Student: The target is the Holliday junction resolvase RusA from Pseudobacteriovorax antillogorgiicola.

Target sequence: MPDISFTVPVEPTPKNSTKWGRGRAYTPAKVRNAAQAIRDYIKENYRGAPLDGPLGLDVVYYRRRPASKRKSKVWADTKPDEDNYTKLFKDALEGILWTNDSRISDGRYRKMFTDGPGRIEFRLWQLQE

Starting minibinder: QMSLDEFMAKAMKEGQRRYIEEVAKGEKSRKELFKEYLERLIKRMEEYVKKYGDEEDKKLMEYYKELYRKAYEDFLRNNQ

Predicted starting complex, target first:
Amino acid sequence: MPDISFTVPVEPTPKNSTKWGRGRAYTPAKVRNAAQAIRDYIKENYRGAPLDGPLGLDVVYYRRRPASKRKSKVWADTKPDEDNYTKLFKDALEGILWTNDSRISDGRYRKMFTDGPGRIEFRLWQLQE
Amino acid sequence: QMSLDEFMAKAMKEGQRRYIEEVAKGEKSRKELFKEYLERLIKRMEEYVKKYGDEEDKKLMEYYKELYRKAYEDFLRNNQ
Repeated sequence: MPDISFTVPVEPTPKNSTKWGRGRAYTPAKVRNAAQAIRDYIKENYRGAPLDGPLGLDVVYYRRRPASKRKSKVWADTKPDEDNYTKLFKDALEGILWTNDSRISDGRYRKMFTDGPGRIEFRLWQLQE
Repeated sequence: QMSLDEFMAKAMKEGQRRYIEEVAKGEKSRKELFKEYLERLIKRMEEYVKKYGDEEDKKLMEYYKELYRKAYEDFLRNNQ
């Protein structure tokens, strides 16, 4: 089975701790919109079933380099945290690319600066036993 | 004032909705419709940058064109 790979043209957005409002938990609009944009892009560009086997996942979160950073600085070493980016990404694609994010056994996640559009590049594959 | 990034995010959302509606009509292949969607994004971006863009927006536009080229290649690879 060939690898699945995509460049998702959505600015990386973190999913932080649960927010509360009106006496109950809710997800902020920015988080919902980012997740929906990722889902919409993948659903129209991938028509296969969600994968259920042990999976490898390799993700790069590209965010625009701040004007204050040198052009040589490649690694994004400030907040938001990588695991908050990954939480949004994994939650958004559950039921679309994977049946459950617990199926991802081999993950690599990087945060990097770009001078181009903010985006999420990833590769997904079935692990071999 | 809307940045190029904000304009393109909005244009992608609007264009994708139109693409989904056109696929549902069944009059053209998904491949043709997805290519047309990307071409419309590029045209809208070129018009926006011509009217409102600065030199940095022209550079960013070339990055967007490469992004959309990759999107078409991704579509072809994942929809065989």

All structures and binding outcomes here are computed, not measured.

What does Asn78Val do to the binder?

Tutor: Predicted affinity falls sharply from the starting design, our first reference. Asn78, in the binder's third helix, hydrogen-bonds to the backbone of target Ser5 and rests against Phe6. The variant finds no reliable binding mode, perhaps because valine's side chain cannot hydrogen-bond to that strand.

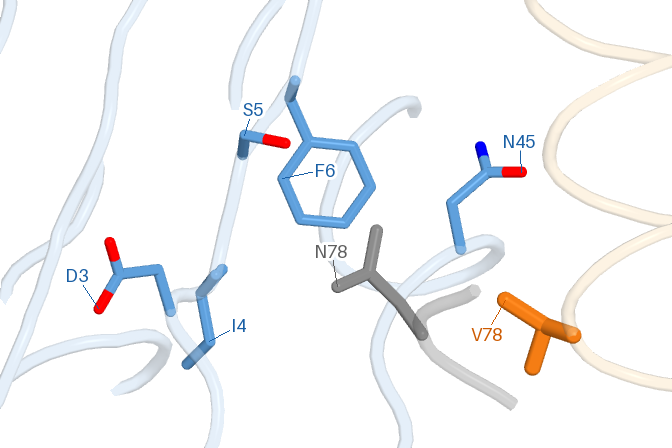
Asn78Val overlaid on the reference pose near target Ser5 and Phe6, with the old side chain gray, the new one orange and target residues blue. Each close-up shows one of several predicted models, with close polar atoms joined by dashes; some don't hold up in repeat predictions, and the text doesn't count them.

Student: What about Gln16Phe + Asn79Tyr?

Tutor: This variant is expected to be a stronger binder and becomes the reference. In the first helix, Gln16 touched target Asp40 and hydrogen-bonded to its backbone; phenylalanine lies across both Asp40 and Glu44. Position 79 gives up a backbone hydrogen bond to target Asn45 with no steady replacement, and Asn78 loses its bond to Ser5. Broader packing may outweigh those losses, but neither mutation can take the credit alone.

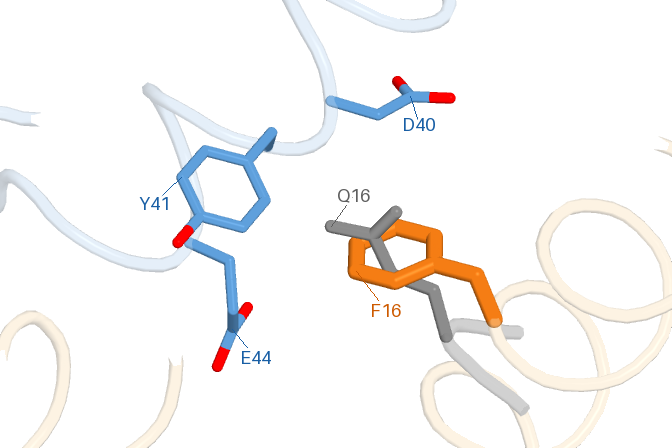
Gln16Phe beside target Asp40, Tyr41 and Glu44.

Student: And Leu67Arg?

Tutor: Predicted affinity is much lower. Leu67, in the third helix, sits against target Pro9 and Pro117. No convincing complex forms with arginine, whose charge probably suits those nonpolar rings poorly.

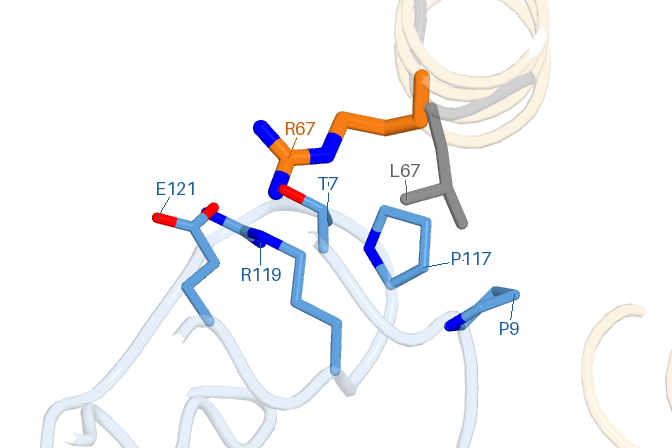
Leu67Arg overlaid on the reference pose near target Pro9 and Pro117.

Student: How does Tyr64Phe fare?

Tutor: It is expected to be a far weaker binder. Binder Tyr64 leans on target Pro117, and removing just its hydroxyl leaves the placement uncertain. That contact doesn't explain the loss, since the ring remains.

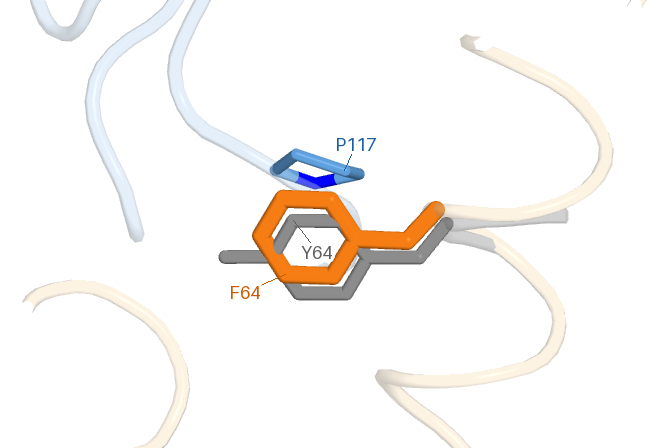
Tyr64Phe beside target Pro117.

Student: What happens with Asp74Glu?

Tutor: Predicted affinity drops steeply, and no dependable pose emerges. Binder Asp74 touches target Phe6 and hydrogen-bonds to the backbone of Thr7. Glutamate keeps the charge, but its extra carbon may spoil the fit against this strand.

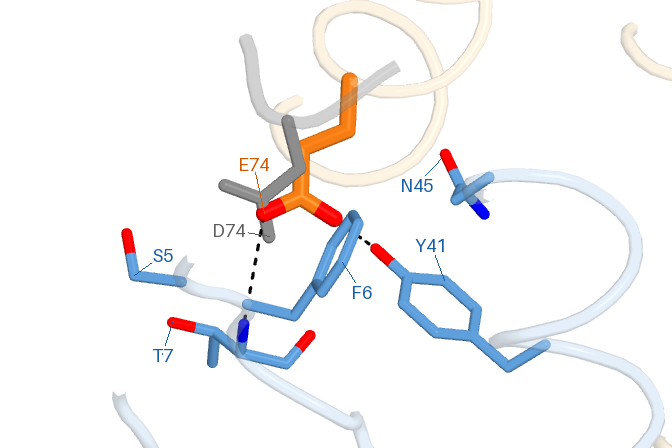
Asp74Glu near target Ser5, Phe6 and Thr7.

Student: And Tyr19Phe?

Tutor: Predicted affinity rises greatly, making this the reference. Tyr19, in the first helix, both hydrogen-bonded to target Glu44 and lay against it; phenylalanine keeps only the packing. Meanwhile, binder Tyr79 picks up contact with target Arg47 as binder Arg30 loses it. The hydroxyl seems dispensable, though these changes don't fully explain so large a gain.

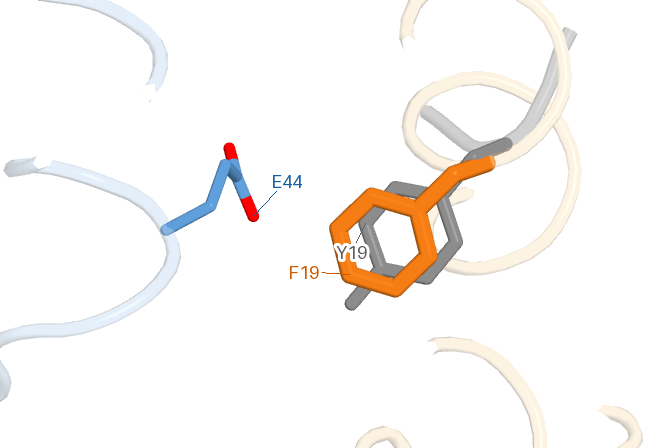
Tyr19Phe beside target Glu44.

Student: What does Phe16Ser do?

Tutor: It is expected to be a much weaker binder. Phe16 covers Asp40, Tyr41 and Glu44 on the target helix, whereas serine makes only a hydrogen bond to Glu44. Binder Ile20 and Arg30 also lose their packing and salt bridge, respectively, with Glu44. New contacts from binder Leu60 and Phe75 apparently cannot replace the ring's broad coverage.

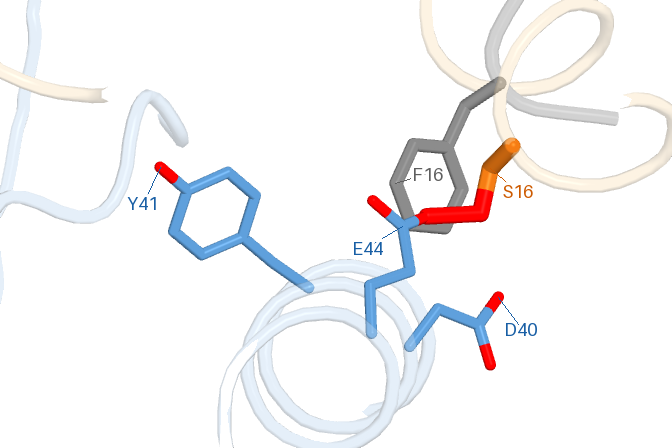
Phe16Ser beside target Asp40, Tyr41 and Glu44.

Student: How about Asn78Ser?

Tutor: Predicted affinity is far lower, with no settled pose. In the current reference, Asn78 again bonds to the backbone of target Ser5 and touches Phe6. Serine is polar too, but may be too short to do the same.

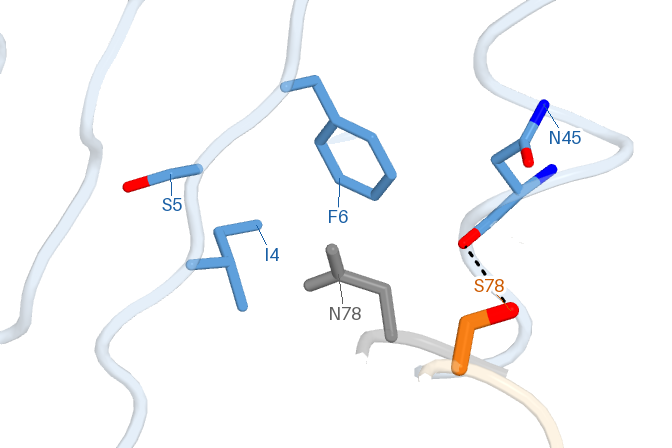
Asn78Ser near target Ser5 and Phe6.

Student: What does Leu67Arg do in this reference?

Tutor: Predicted affinity again falls a long way. Leucine still meets target Pro9 and Pro117, and arginine again yields no trustworthy arrangement, reinforcing the inference that the prolines favor a nonpolar partner.

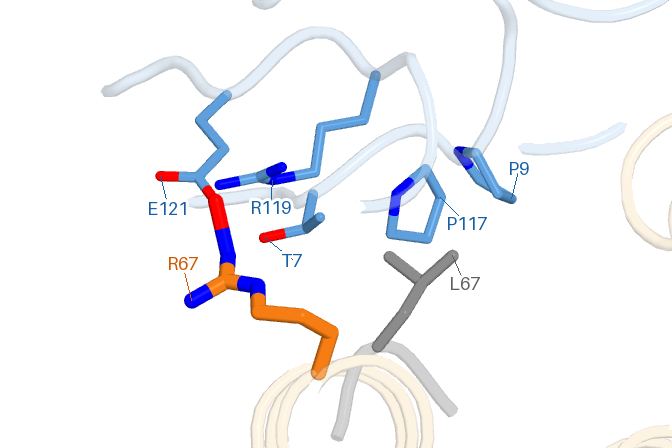
Leu67Arg near target Pro9 and Pro117.

Student: And Met12Ile + Asn78Tyr?

Tutor: The pair is expected to make a far weaker binder, with no clear docking position. Met12, in the first helix, touched target Pro9, while Asn78 held the Ser5 backbone. Tyrosine may be too bulky there, but either mutation could be responsible.

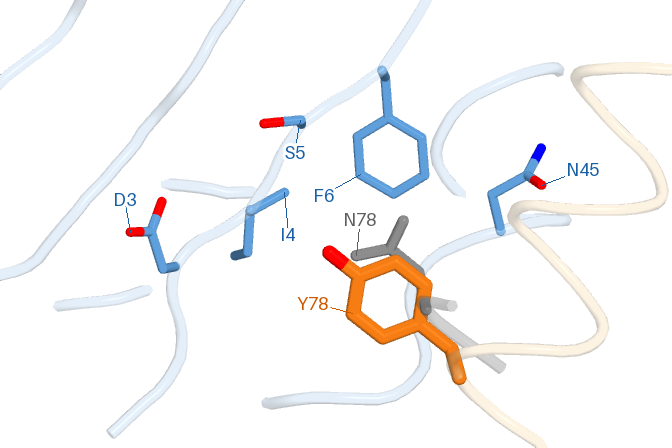
Asn78Tyr near target Ser5 and Phe6.

Student: What comes of Arg30Lys?

Tutor: Predicted affinity is higher, and this becomes the reference. Arg30, in the second helix, formed a salt bridge with target Glu44 but sat near the positive Arg47. Lysine keeps the bridge, adds a hydrogen bond to Glu44's backbone and avoids that close approach, plausibly easing repulsion. Binder Phe75 also gains contact with target Asn45.

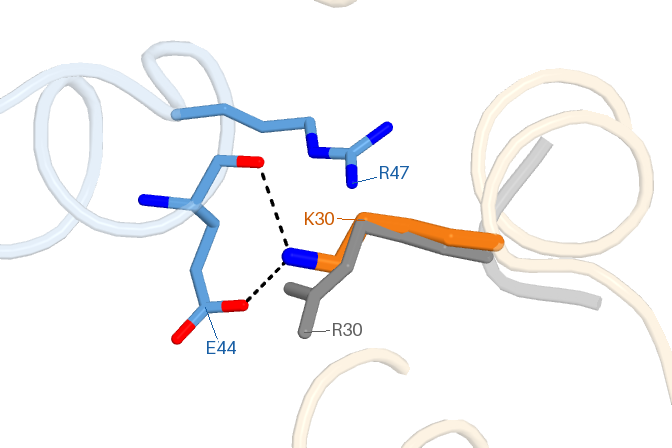
Arg30Lys with target Glu44 and Arg47.

Student: Then Lys30Asn?

Tutor: Predicted affinity falls heavily, and the binder has no well-defined position. Shorter and uncharged, asparagine cannot reproduce lysine's salt bridge to target Glu44 and may not reach its backbone either.

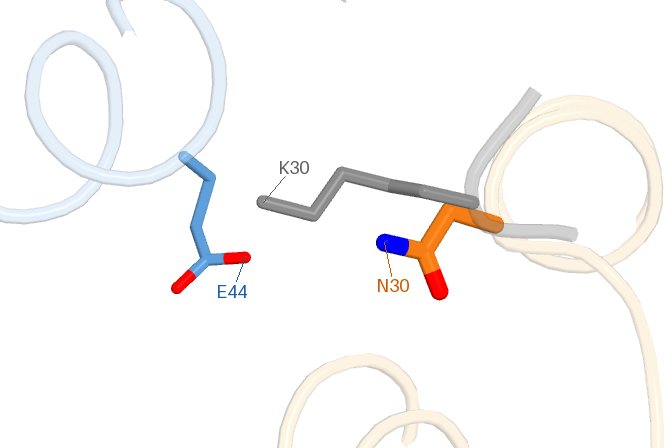
Lys30Asn beside target Glu44.

Student: What about Arg77Lys + Tyr79Asn?

Tutor: This is expected to be a much weaker binder. Binder Arg77 hydrogen-bonds to both the side chain and backbone of target Ser5; lysine, lacking arginine's forked tip, makes no lasting contact. Position 79 stays against target Arg47 but trades packing on Asn45 for a backbone hydrogen bond, and binder Phe75 loses Asn45.

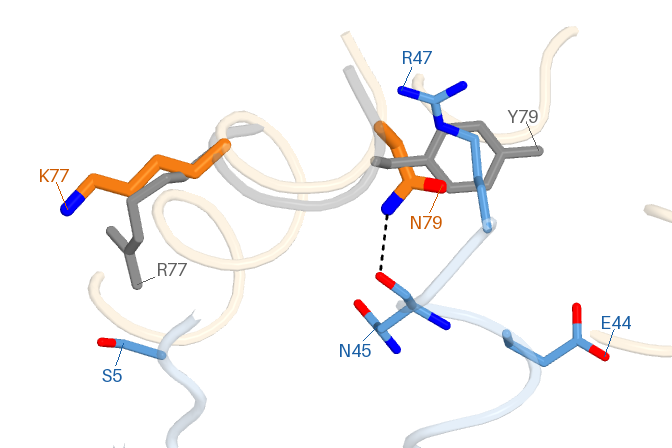
Arg77Lys + Tyr79Asn near target Ser5, Asn45 and Arg47.

Student: And Tyr79Asn alone?

Tutor: Predicted affinity is lower, though less drastically. Asparagine makes the same trade at target Asn45. Binder Phe75 again loses Asn45 and Asn78 loses its Ser5 bond, although Lys30 gains packing against target Glu44. This suggests that the ring at 79 helps, and that Arg77Lys caused additional harm in the pair.

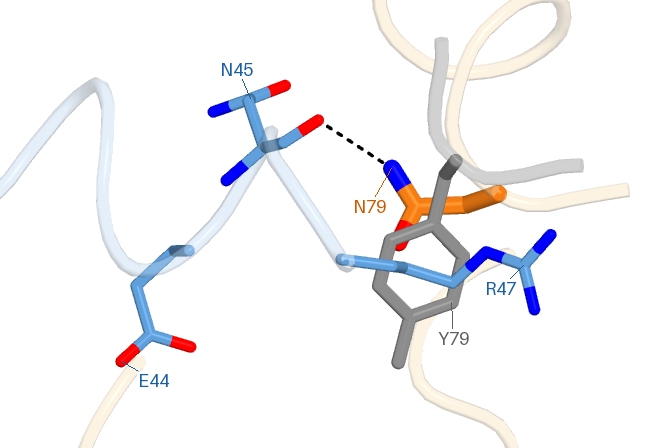
Tyr79Asn near target Glu44, Asn45 and Arg47.

Student: How does Tyr63Phe + Phe75Tyr turn out?

Tutor: Predicted affinity drops markedly, without a credible pose. Binder Tyr63 lay against target Asp115 and Gly116, and Phe75 against Asn45. One ring loses a hydroxyl and the other gains one; the contacts don't reveal which matters.

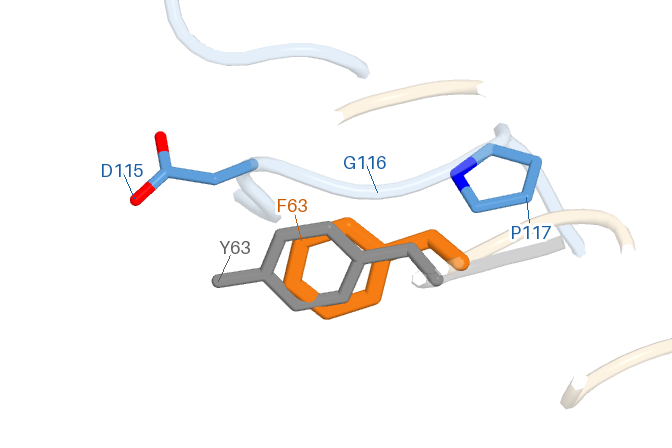
Tyr63Phe beside target Asp115, Gly116 and Pro117.

Student: What of Leu60Asp?

Tutor: It is expected to be a far weaker binder. Leu60, in the third helix, nestles against target Arg64 and Gly116. Aspartate might pair with arginine in principle, yet no reliable complex results. Lost nonpolar packing or repulsion from target Asp115 could be the reason.

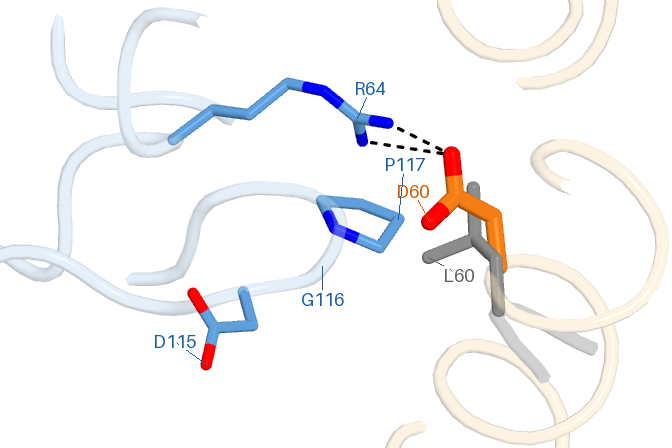
Leu60Asp near target Arg64, Asp115 and Gly116.

Student: And Leu60Phe + Tyr63Leu?

Tutor: Predicted affinity is much lower. Phe60 keeps target Arg64 and Gly116 and extends to Asp115 and Pro117, while Leu63 keeps Gly116 but loses Asp115. Touching more of the loop need not mean fitting it better, though the two effects can't be separated.

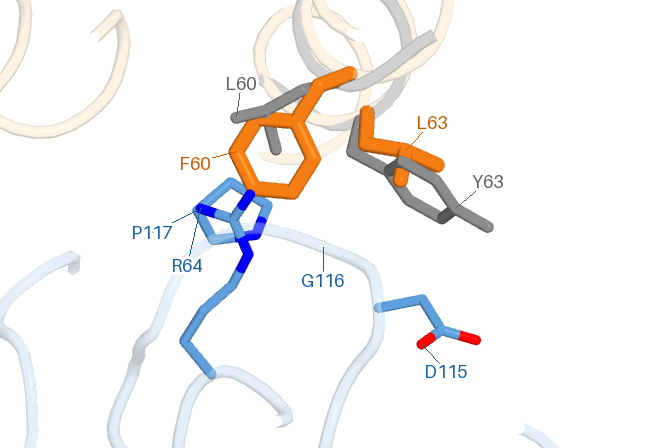
Leu60Phe + Tyr63Leu near target Arg64, Asp115, Gly116 and Pro117.

Student: What does Phe16Leu + Asp74Asn give?

Tutor: A large fall in predicted affinity, with the pose unresolved. Leucine replaces the ring covering target Asp40, Tyr41 and Glu44, and asparagine removes the charge beside target Phe6 and Thr7. Both binder positions were sensitive before, so either could contribute.

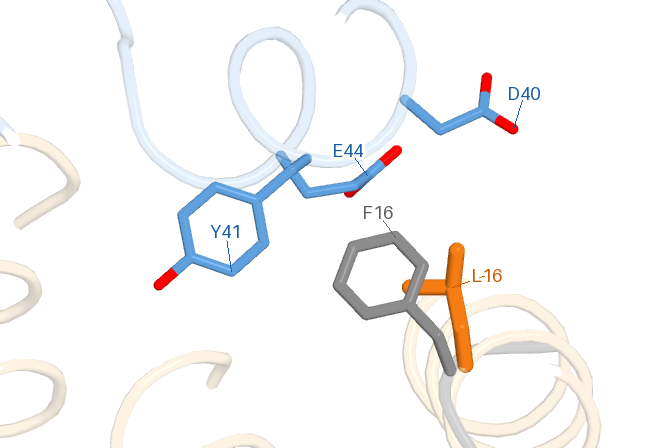
Phe16Leu overlaid on the reference pose near target Asp40, Tyr41 and Glu44.

Student: And Tyr63Gly?

Tutor: Predicted affinity is essentially unchanged, and the reference stays. Tyrosine's contacts with target Asp115 and Gly116 vanish, glycine only grazes Pro117, and binder Leu60 gains contact with that proline. The ring thus seems dispensable. That casts suspicion on Phe75Tyr and Leu60Phe in the earlier pairs, without proving either responsible.

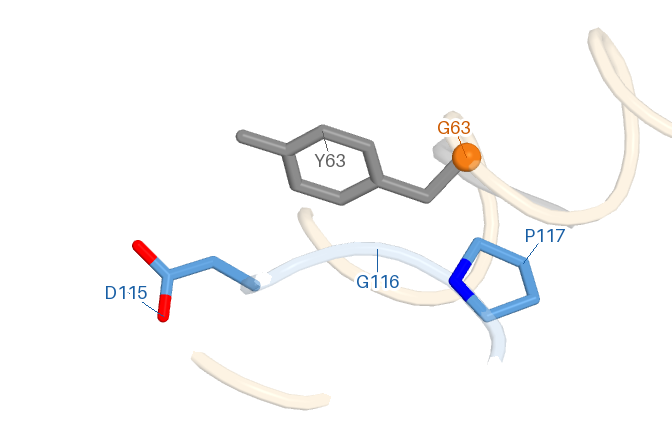
Tyr63Gly beside target Asp115, Gly116 and Pro117.

Student: Which design is best overall?

Tutor: The one carrying Gln16Phe + Tyr19Phe + Arg30Lys + Asn79Tyr. It is expected to be a much stronger binder than the starting design, with a confidently predicted interface.

Final sequence: QMSLDEFMAKAMKEGFRRFIEEVAKGEKSKKELFKEYLERLIKRMEEYVKKYGDEEDKKLMEYYKELYRKAYEDFLRNYQ

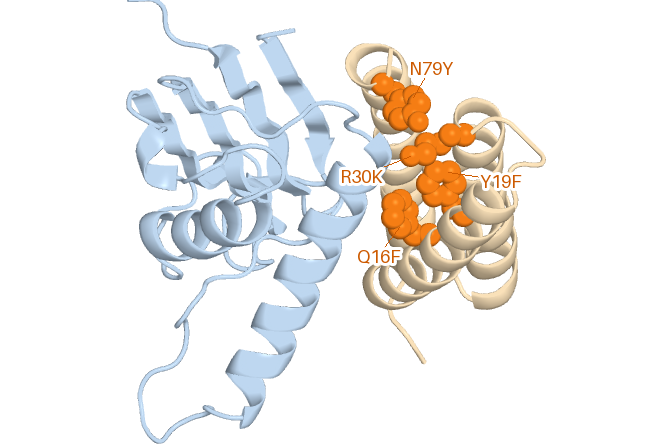
The whole final complex, with the target pale blue, the binder pale orange and side chains differing from the start as orange spheres.

Student: So what does this target want from a binder?

Tutor: Along the target helix bearing Asp40, Tyr41 and Glu44, the predictions favor phenylalanines at binder positions 16 and 19, with lysine at 30 pairing with Glu44 while staying clear of Arg47. Tyrosine at 79 covers target Asn45 and Arg47, with binder Phe75 also against Asn45.

At the target strand from Ser5 to Thr7, they favor precisely sized hydrogen-bonding side chains: binder Asp74, Arg77 and Asn78. Around target Pro9, Arg64, Gly116 and Pro117, they favor keeping binder Leu60, Tyr64 and Leu67, while position 63 can do without its ring.

They disfavor charges at those two leucines, a small polar residue at 16, a short neutral one at 30, and even modest changes at binder positions 64, 74 and 78.